Reshaping a nanobody against an mRNA interferase

A surface that mixes arginines with acidic, polar and greasy side chains poses an awkward chemical problem: any group that a binder buries there must repay the cost of shedding water. The target here was an mRNA interferase from Actinomycetes, and the binder a nanobody. Nothing was tested at the bench, so all structures and binding effects are computed predictions.

Target sequence: MGVGRVDMTPRPITGEIWWAQPDSTVGREQFGRRPVLIVSNEQYHQVVTTLVITVPLTTTDRGWSNHVRVCPEGLGRASFAMTEQVRTISRQRLVERIGRVDSQTMAEVRMWISDWIR

Starting nanobody: DVQLVESGGGLVQPGGSLRLSCAYSGSSSIIDEMDWYRQAPGKERELVAGIDLWDADYADSTNYADSVKGRFTISRDSAKNTVYLQMNSLKPEDTAVYYCNAEVWEGLLDYNYWGQGTQVTVSS

Modelled complex:
Amino acid sequence: MGVGRVDMTPRPITGEIWWAQPDSTVGREQFGRRPVLIVSNEQYHQVVTTLVITVPLTTTDRGWSNHVRVCPEGLGRASFAMTEQVRTISRQRLVERIGRVDSQTMAEVRMWISDWIR
Amino acid sequence: DVQLVESGGGLVQPGGSLRLSCAYSGSSSIIDEMDWYRQAPGKERELVAGIDLWDADYADSTNYADSVKGRFTISRDSAKNTVYLQMNSLKPEDTAVYYCNAEVWEGLLDYNYWGQGTQVTVSS
Repeated sequence: MGVGRVDMTPRPITGEIWWAQPDSTVGREQFGRRPVLIVSNEQYHQVVTTLVITVPLTTTDRGWSNHVRVCPEGLGRASFAMTEQVRTISRQRLVERIGRVDSQTMAEVRMWISDWIR
Repeated sequence: DVQLVESGGGLVQPGGSLRLSCAYSGSSSIIDEMDWYRQAPGKERELVAGIDLWDADYADSTNYADSVKGRFTISRDSAKNTVYLQMNSLKPEDTAVYYCNAEVWEGLLDYNYWGQGTQVTVSS
């Protein structure tokens, strides 16, 4: 029968913010972790089990409407989701959940991503 | 700690070119983002250009203020731990002290490091 094991595989949910690591730091200390916002939906997560679609955050306020302001509890300051930099990354780059954004913020982020694509 | 040293400033005539360098050192942390700012006398410091360095799977992402787009180019040389700002078609309104800034995320904190600045003067 089955044997219970601790499962450390990341299980992201849309609207969550996670610390993510650089992919090419093989054999190095994992510094420079950066927050990303999970924008892929639950159907994507059920079908595409090794990837997530993300938007990276920056603390630099460039004054652009497509850099959507976010203030999650797990970050020490306001940040901006750079919607033009939407990226698909491996779930193994996800390190630790920080928090989540509210539904209004997610709607704005998704609207910008949709505008870039259609 | 990250130390930043700007160089390459100077006096240039309108229409001329300069290349600024920002050498970074002293950190075991991966620098996530580097930006150039400038400050003219009596004015607020303003963002000029930025380069996002963190994601090894994607090309560096660059951005520019509208006032310099098409004239300035930010780039990096990882082997030299240096970020460059190539400034072409310089105008008198580009006269300012130029500062580089590095953003580093370390644990739950973010840090911003600043250089001492380099003067650019465009004389008509």

Numbering runs sequentially along each chain, without an antibody scheme. Changes are always in the binder, and the residues they contact belong to the target. Each round was made on, and compared with, the working design, the best so far. Initially that was the starting nanobody, which the model could not place with confidence.

In round 1, Asp55Asn in CDR2 with Gly107Ser in CDR3 was predicted to reduce binding. The pair removed a charge and restricted a flexible backbone position, but with neither version reliably docked, no contact explained the loss.

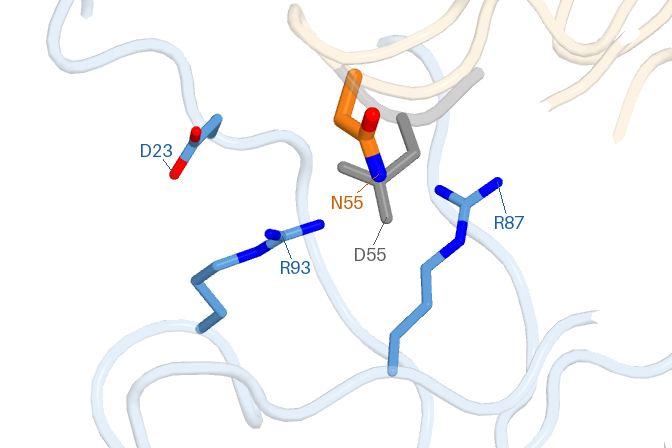
Asp55Asn near target Asp23, Arg87 and Arg93, with the old side chain gray, the new one orange and target residues blue. These views use one predicted model apiece and draw its polar contacts as dashes; some don't hold up in repeat predictions, and the text doesn't count them.

In round 2, Trp105Pro in CDR3 left the modelled binder less sticky toward the target. Proline gives up a broad aromatic face and constrains the loop; either could have mattered, though the pose remained uncertain.

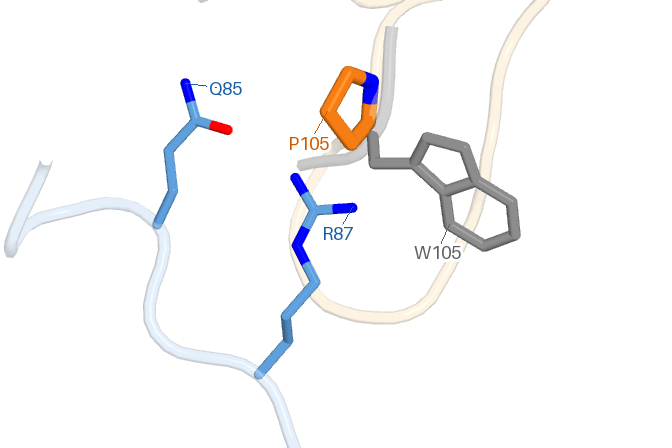
Trp105Pro, with the old binder laid onto the new pose, near target Gln85 and Arg87.

My read on the prediction for round 3, Tyr58Asn in CDR2: probably a loss in affinity. A ring became a short amide, again without a dependable pose to interpret. The starting sequence stayed in place.

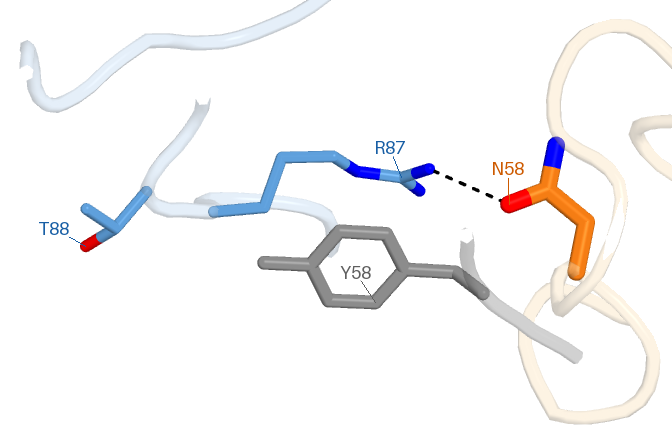
Tyr58Asn near target Arg87 and Thr88.

After round 4, Asp57Ser in CDR2 with Leu108Glu in CDR3, the binder was expected to bind tighter. A credible pose emerged, with Ser57 hydrogen bonding to target Asp23 and Glu108 grazing Trp19, Gly74 and Leu75. Removing a carboxylate near Asp23 may have relieved repulsion, although neither change was tried alone. This became the working design.

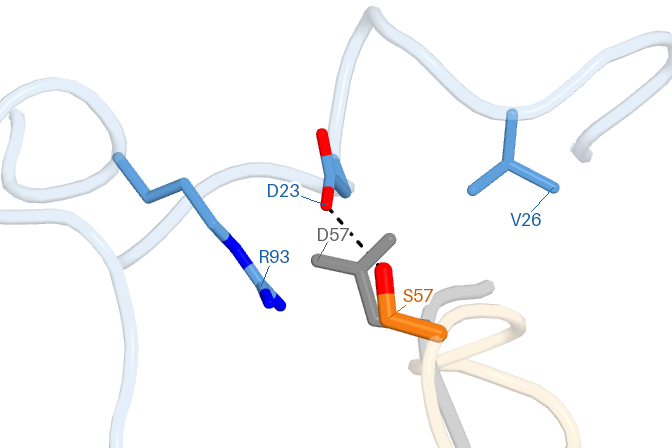
Asp57Ser near target Asp23, Val26 and Arg93.

Round 5 combined Asp32Glu in CDR1 with Tyr58Glu and Trp105Asn, and was predicted to reduce binding. Binder Asp32 had lain against target Arg34, with a backbone hydrogen bond to it. Tyr58 had rested on Arg87 and bonded to the Thr88 backbone, while Trp105 had covered Trp19, Pro35, Thr59 and Leu75. The pose became unreliable, plausibly because both rings were gone.

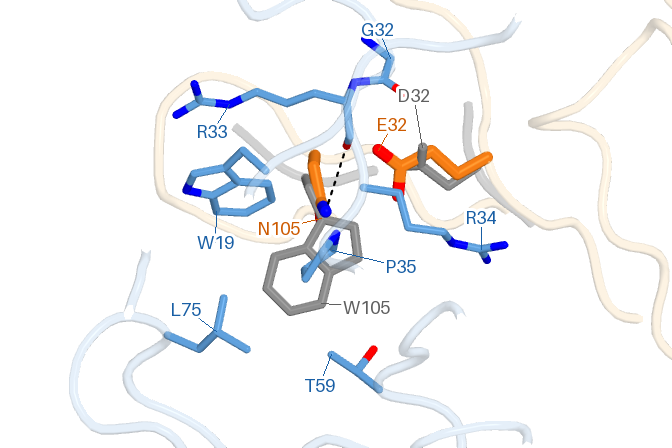
Trp105Asn and Asp32Glu with target residues including Trp19, Arg34, Pro35 and Thr59.

In round 6, Ile30Gly in CDR1 left the modelled binder about as sticky as before. Isoleucine had leaned on target Phe31 and Gly32, and glycine made no lasting contact, so that packing apparently contributed little. The change was not kept.

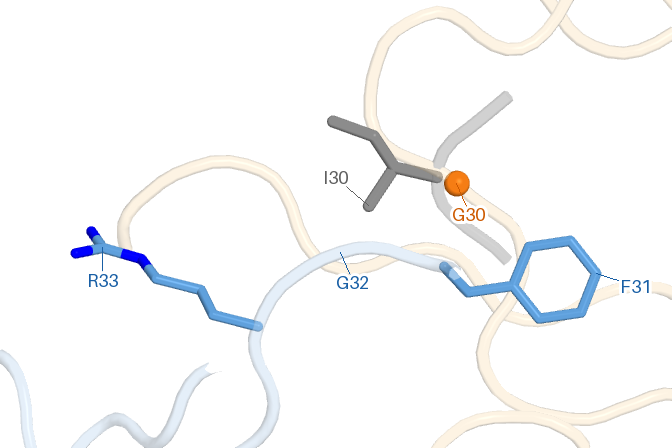
Ile30Gly beside target Phe31, Gly32 and Arg33.

For round 7, Trp105Met with Glu108Tyr, the prediction pointed to a large loss in affinity. The binder no longer docked convincingly. Methionine is greasy but may be a poor substitute for a flat indole against target Trp19 and Pro35; the bulky tyrosine, replacing a light contact, could also have been responsible.

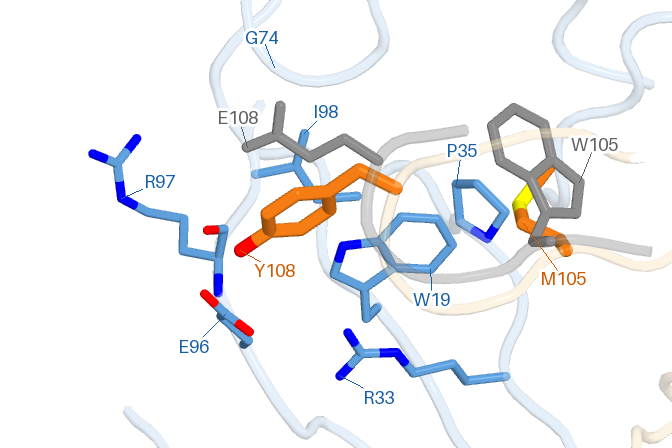
Trp105Met and Glu108Tyr, laid onto the earlier design's pose, near target Trp19, Pro35 and Glu96.

After round 8, Tyr58Lys with Trp105Leu, the binder was expected to bind far more loosely. Again the pose dissolved. Lysine put a positive charge where a ring had met target Arg87, and leucine offered less surface than tryptophan. Either could explain it, and the round 4 design stood.

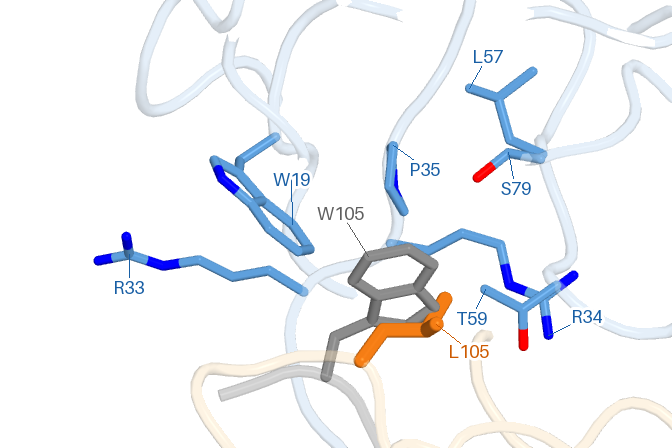
Trp105Leu among target residues including Trp19, Pro35, Leu57 and Thr59.

In round 9, Ile30Leu with Asp110Thr in CDR3 had no real effect on predicted binding. Leu30 lay against target Arg28 instead of Phe31 and Gly32. Thr110 still touched Thr59 but lacked the aspartate's hydrogen bond to it and its salt bridge to Arg77, and binder Glu103 lost its bond to Thr58. The contacts did not explain why this cost so little. Neither change was retained.

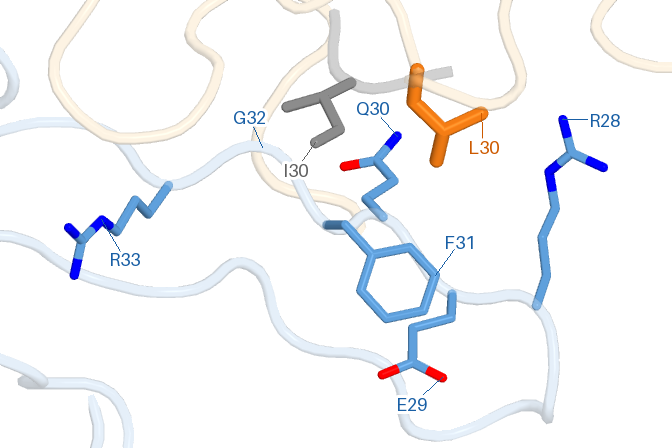
Ile30Leu near target Arg28, Phe31 and Gly32.

In round 10, Ser28Asn in CDR1 made the modelled binder no more or less sticky. Serine had only brushed target Phe31, and asparagine found no steady partner. Binder Glu108 settled against Trp19 without evident benefit, and the working design was unchanged.

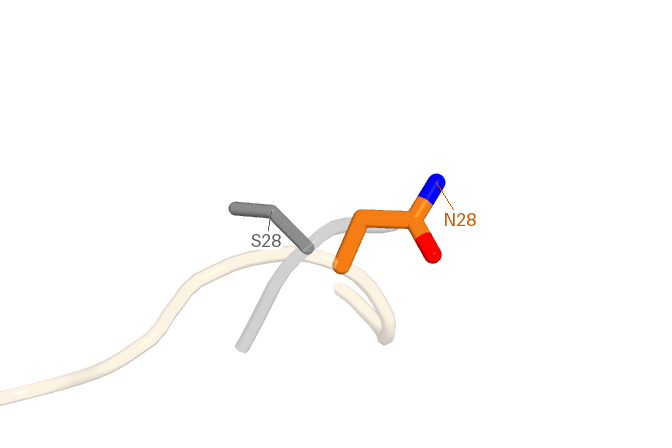
Ser28Asn, with no target residue close enough to be drawn.

My read on the prediction for round 11, Asn112His in CDR3: probably a gain in affinity. Asparagine had just skimmed target Arg77, whereas histidine hydrogen bonded to Thr59, perhaps through its longer reach. Binder Glu103 also gained a salt bridge to Arg34, and Glu108 rested on Trp19. His112 was carried forward.

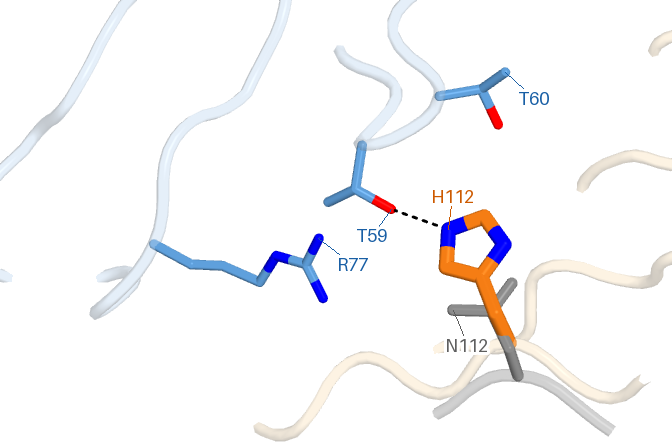
Asn112His near target Thr59, Thr60 and Arg77.

After round 12, Ser29Tyr, Asp32Ser and Glu33Met, all in CDR1, the binder was expected to bind tighter. Tyr29 turned a glancing contact with target Phe31 into real packing, and Ser32 stayed against Arg34. Glu33 had formed salt bridges with Arg34 and Arg62 and hydrogen bonds to Thr58 and Thr60; Met33 instead nestled against Met82.

Elsewhere, binder Asp52 bonded to target Gln85 as Ser61 let go of it, Trp54 bonded to the Gly32 backbone, and Glu103 lost its bridge to Arg34. Nonpolar contact may have been worth more than charge pairs that were costly to dehydrate. All three changes entered the working design, with the credit shared.

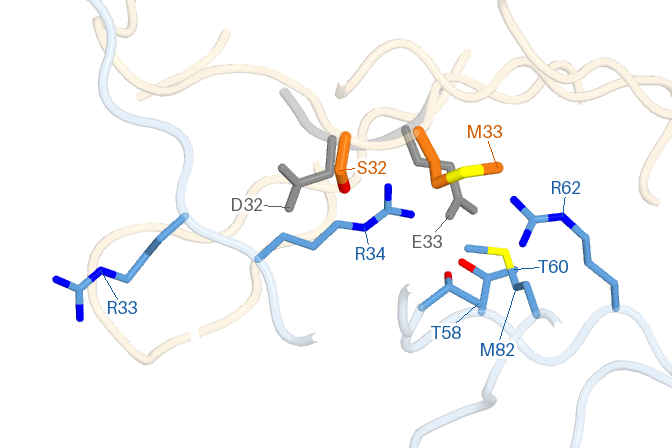
Glu33Met and Asp32Ser near target Arg34, Thr58, Thr60, Arg62 and Met82.

In round 13, Leu109Glu in CDR3 was predicted to leave binding essentially unaltered. Leucine had no stable partner, and glutamate came only to the fringe of target Arg77, presumably too loosely to pair usefully. Leucine stayed.

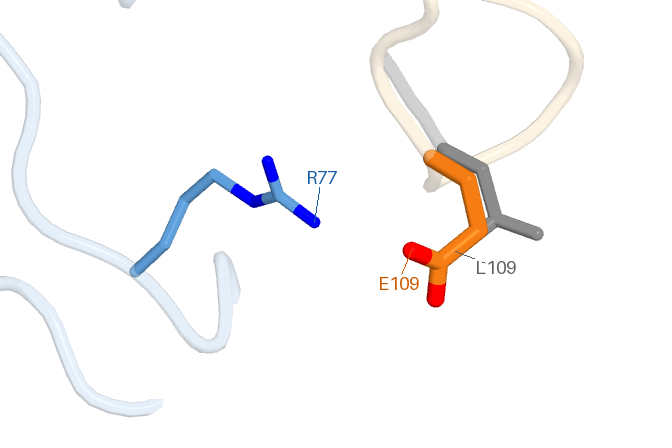
Leu109Glu near target Arg77.

In round 14, Ala56Ser in CDR2 rendered the modelled binder stickier. Alanine had made only faint contact with target Thr25. Serine bonded to the Pro22 backbone through both its main chain and its hydroxyl, and to Asp23, which binder Ser57 released. A small donor seemed well matched to this loop's oxygens, and Ser56 was kept.

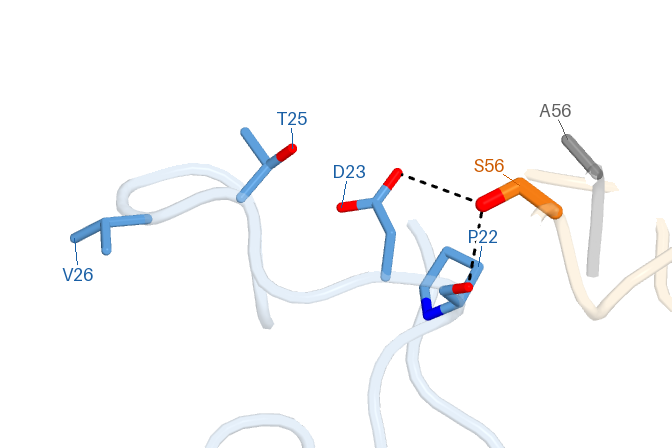
Ala56Ser beside target Pro22, Asp23, Thr25 and Val26.

For round 15, Asp52Ser in CDR2, the prediction pointed to a large loss in affinity. Aspartate had made a salt bridge to target Arg34 and a hydrogen bond to Gln85; serine scarcely reached either. Binder Ser56 also lost its bonds to Pro22, and Asp55 drifted close to the like-charged Asp23. I infer that this carboxylate held the whole loop in register. It was retained.

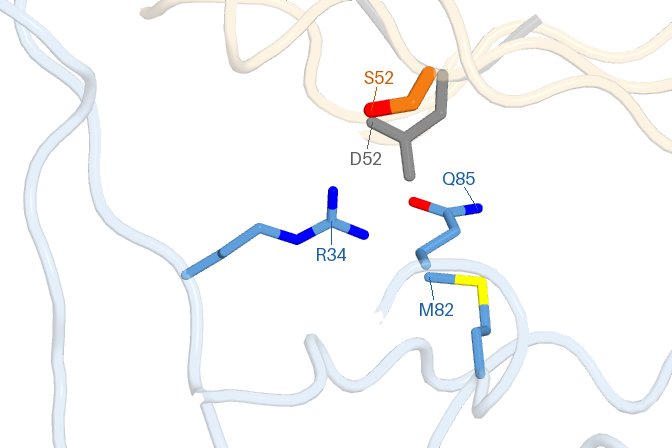
Asp52Ser near target Arg34, Met82 and Gln85.

After round 16, Tyr29Met, the binder was expected to bind more loosely. Methionine did not maintain the ring's contact with target Phe31. Binder Ile30 lost its backbone bond to Phe31, Ser56 came away from Pro22, and Asp55 again approached Asp23. This isolated change suggested that Tyr29 had earned part of the round 12 gain, and it stayed.

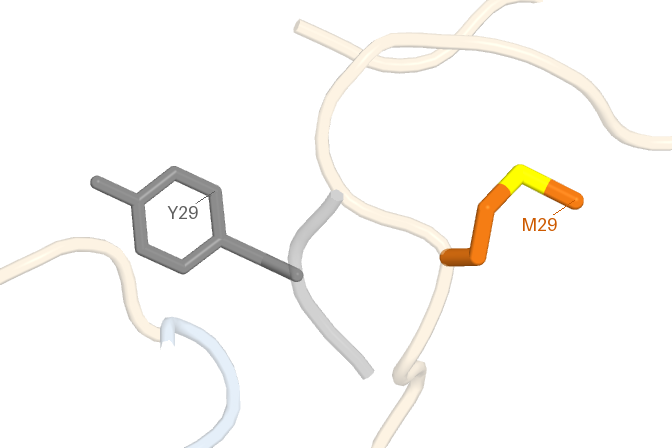
Tyr29Met, with the old binder laid onto the new pose and no target residue close enough to be drawn.

In round 17, Asp55Gly with Glu108Asp was predicted to reduce binding sharply. Glycine gave up salt bridges to target Arg87 and Arg93 and merely grazed Pro22. Glu108 had lain on Trp19, near the like-charged Glu96, whereas Asp108 paired with Arg33. The pose shifted and binder Asp52 lost Gln85. The new ion pair apparently could not compensate, and both changes were dropped.

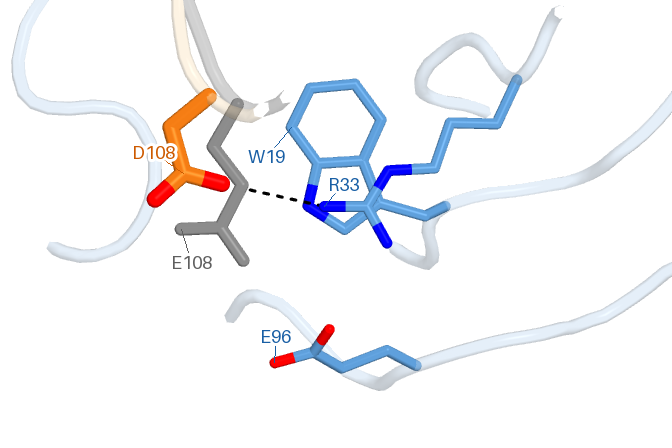
Glu108Asp near target Trp19, Arg33 and Glu96.

In round 18, Ile30Phe, Trp54Met and Tyr58Asp left the modelled binder much less sticky. Phe30 kept the backbone bond to target Phe31 and lay against Pro22, Val26 and Gln30. Met54 still touched Gln21, Pro22 and Arg34, and bonded to the Asp23 backbone, but lacked tryptophan's contact with Ala20 and bond to the Gly32 backbone. Asp58 found no steady partner, despite a charge complementary to Arg87, and binder Asp52 lost Gln85. I suspect the missing rings, though the changes could not be separated.

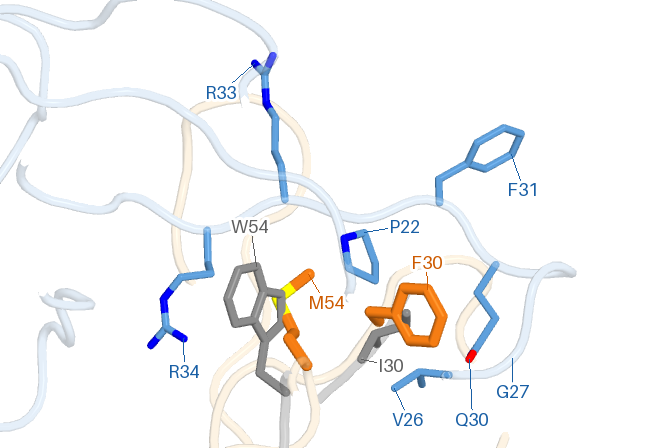
Trp54Met and Ile30Phe among target residues including Pro22, Val26, Phe31 and Arg34.

The best design was therefore that of round 14, carrying Ser29Tyr, Asp32Ser, Glu33Met, Ala56Ser, Asp57Ser, Leu108Glu and Asn112His. It had a confident pose and was predicted to bind far better than the start.

Final nanobody: DVQLVESGGGLVQPGGSLRLSCAYSGSSYIISMMDWYRQAPGKERELVAGIDLWDSSYADSTNYADSVKGRFTISRDSAKNTVYLQMNSLKPEDTAVYYCNAEVWEGELDYHYWGQGTQVTVSS

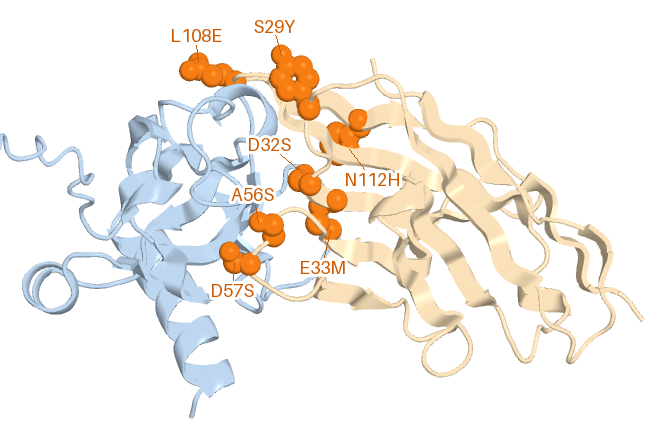
The final complex, with the target pale blue, the binder pale orange and side chains that differ from the start as orange spheres.

The predictions favored a binder with aromatic faces and a few precisely placed polar groups. The clearest evidence, from single changes, supported Asp52 against target Arg34 and Gln85, Tyr29 on Phe31, a small hydroxyl at 56 for Pro22 and Asp23, and His112 reaching Thr59. Every variant that replaced Trp105, which covered target Trp19 and Pro35, or Tyr58, which lay on Arg87, fared worse, though usually alongside other changes. Trp54 against target residues 20 to 22, Asp55 pairing with Arg87 and Arg93, and Met33 on Met82 also appeared worth keeping, on less direct evidence. Binder positions 28, 30, 109 and 110 seemed more forgiving. The models argued against shrinking the aromatic anchors, crowding acids toward target Asp23, and assuming that any carboxylate near one of this target's arginines would help.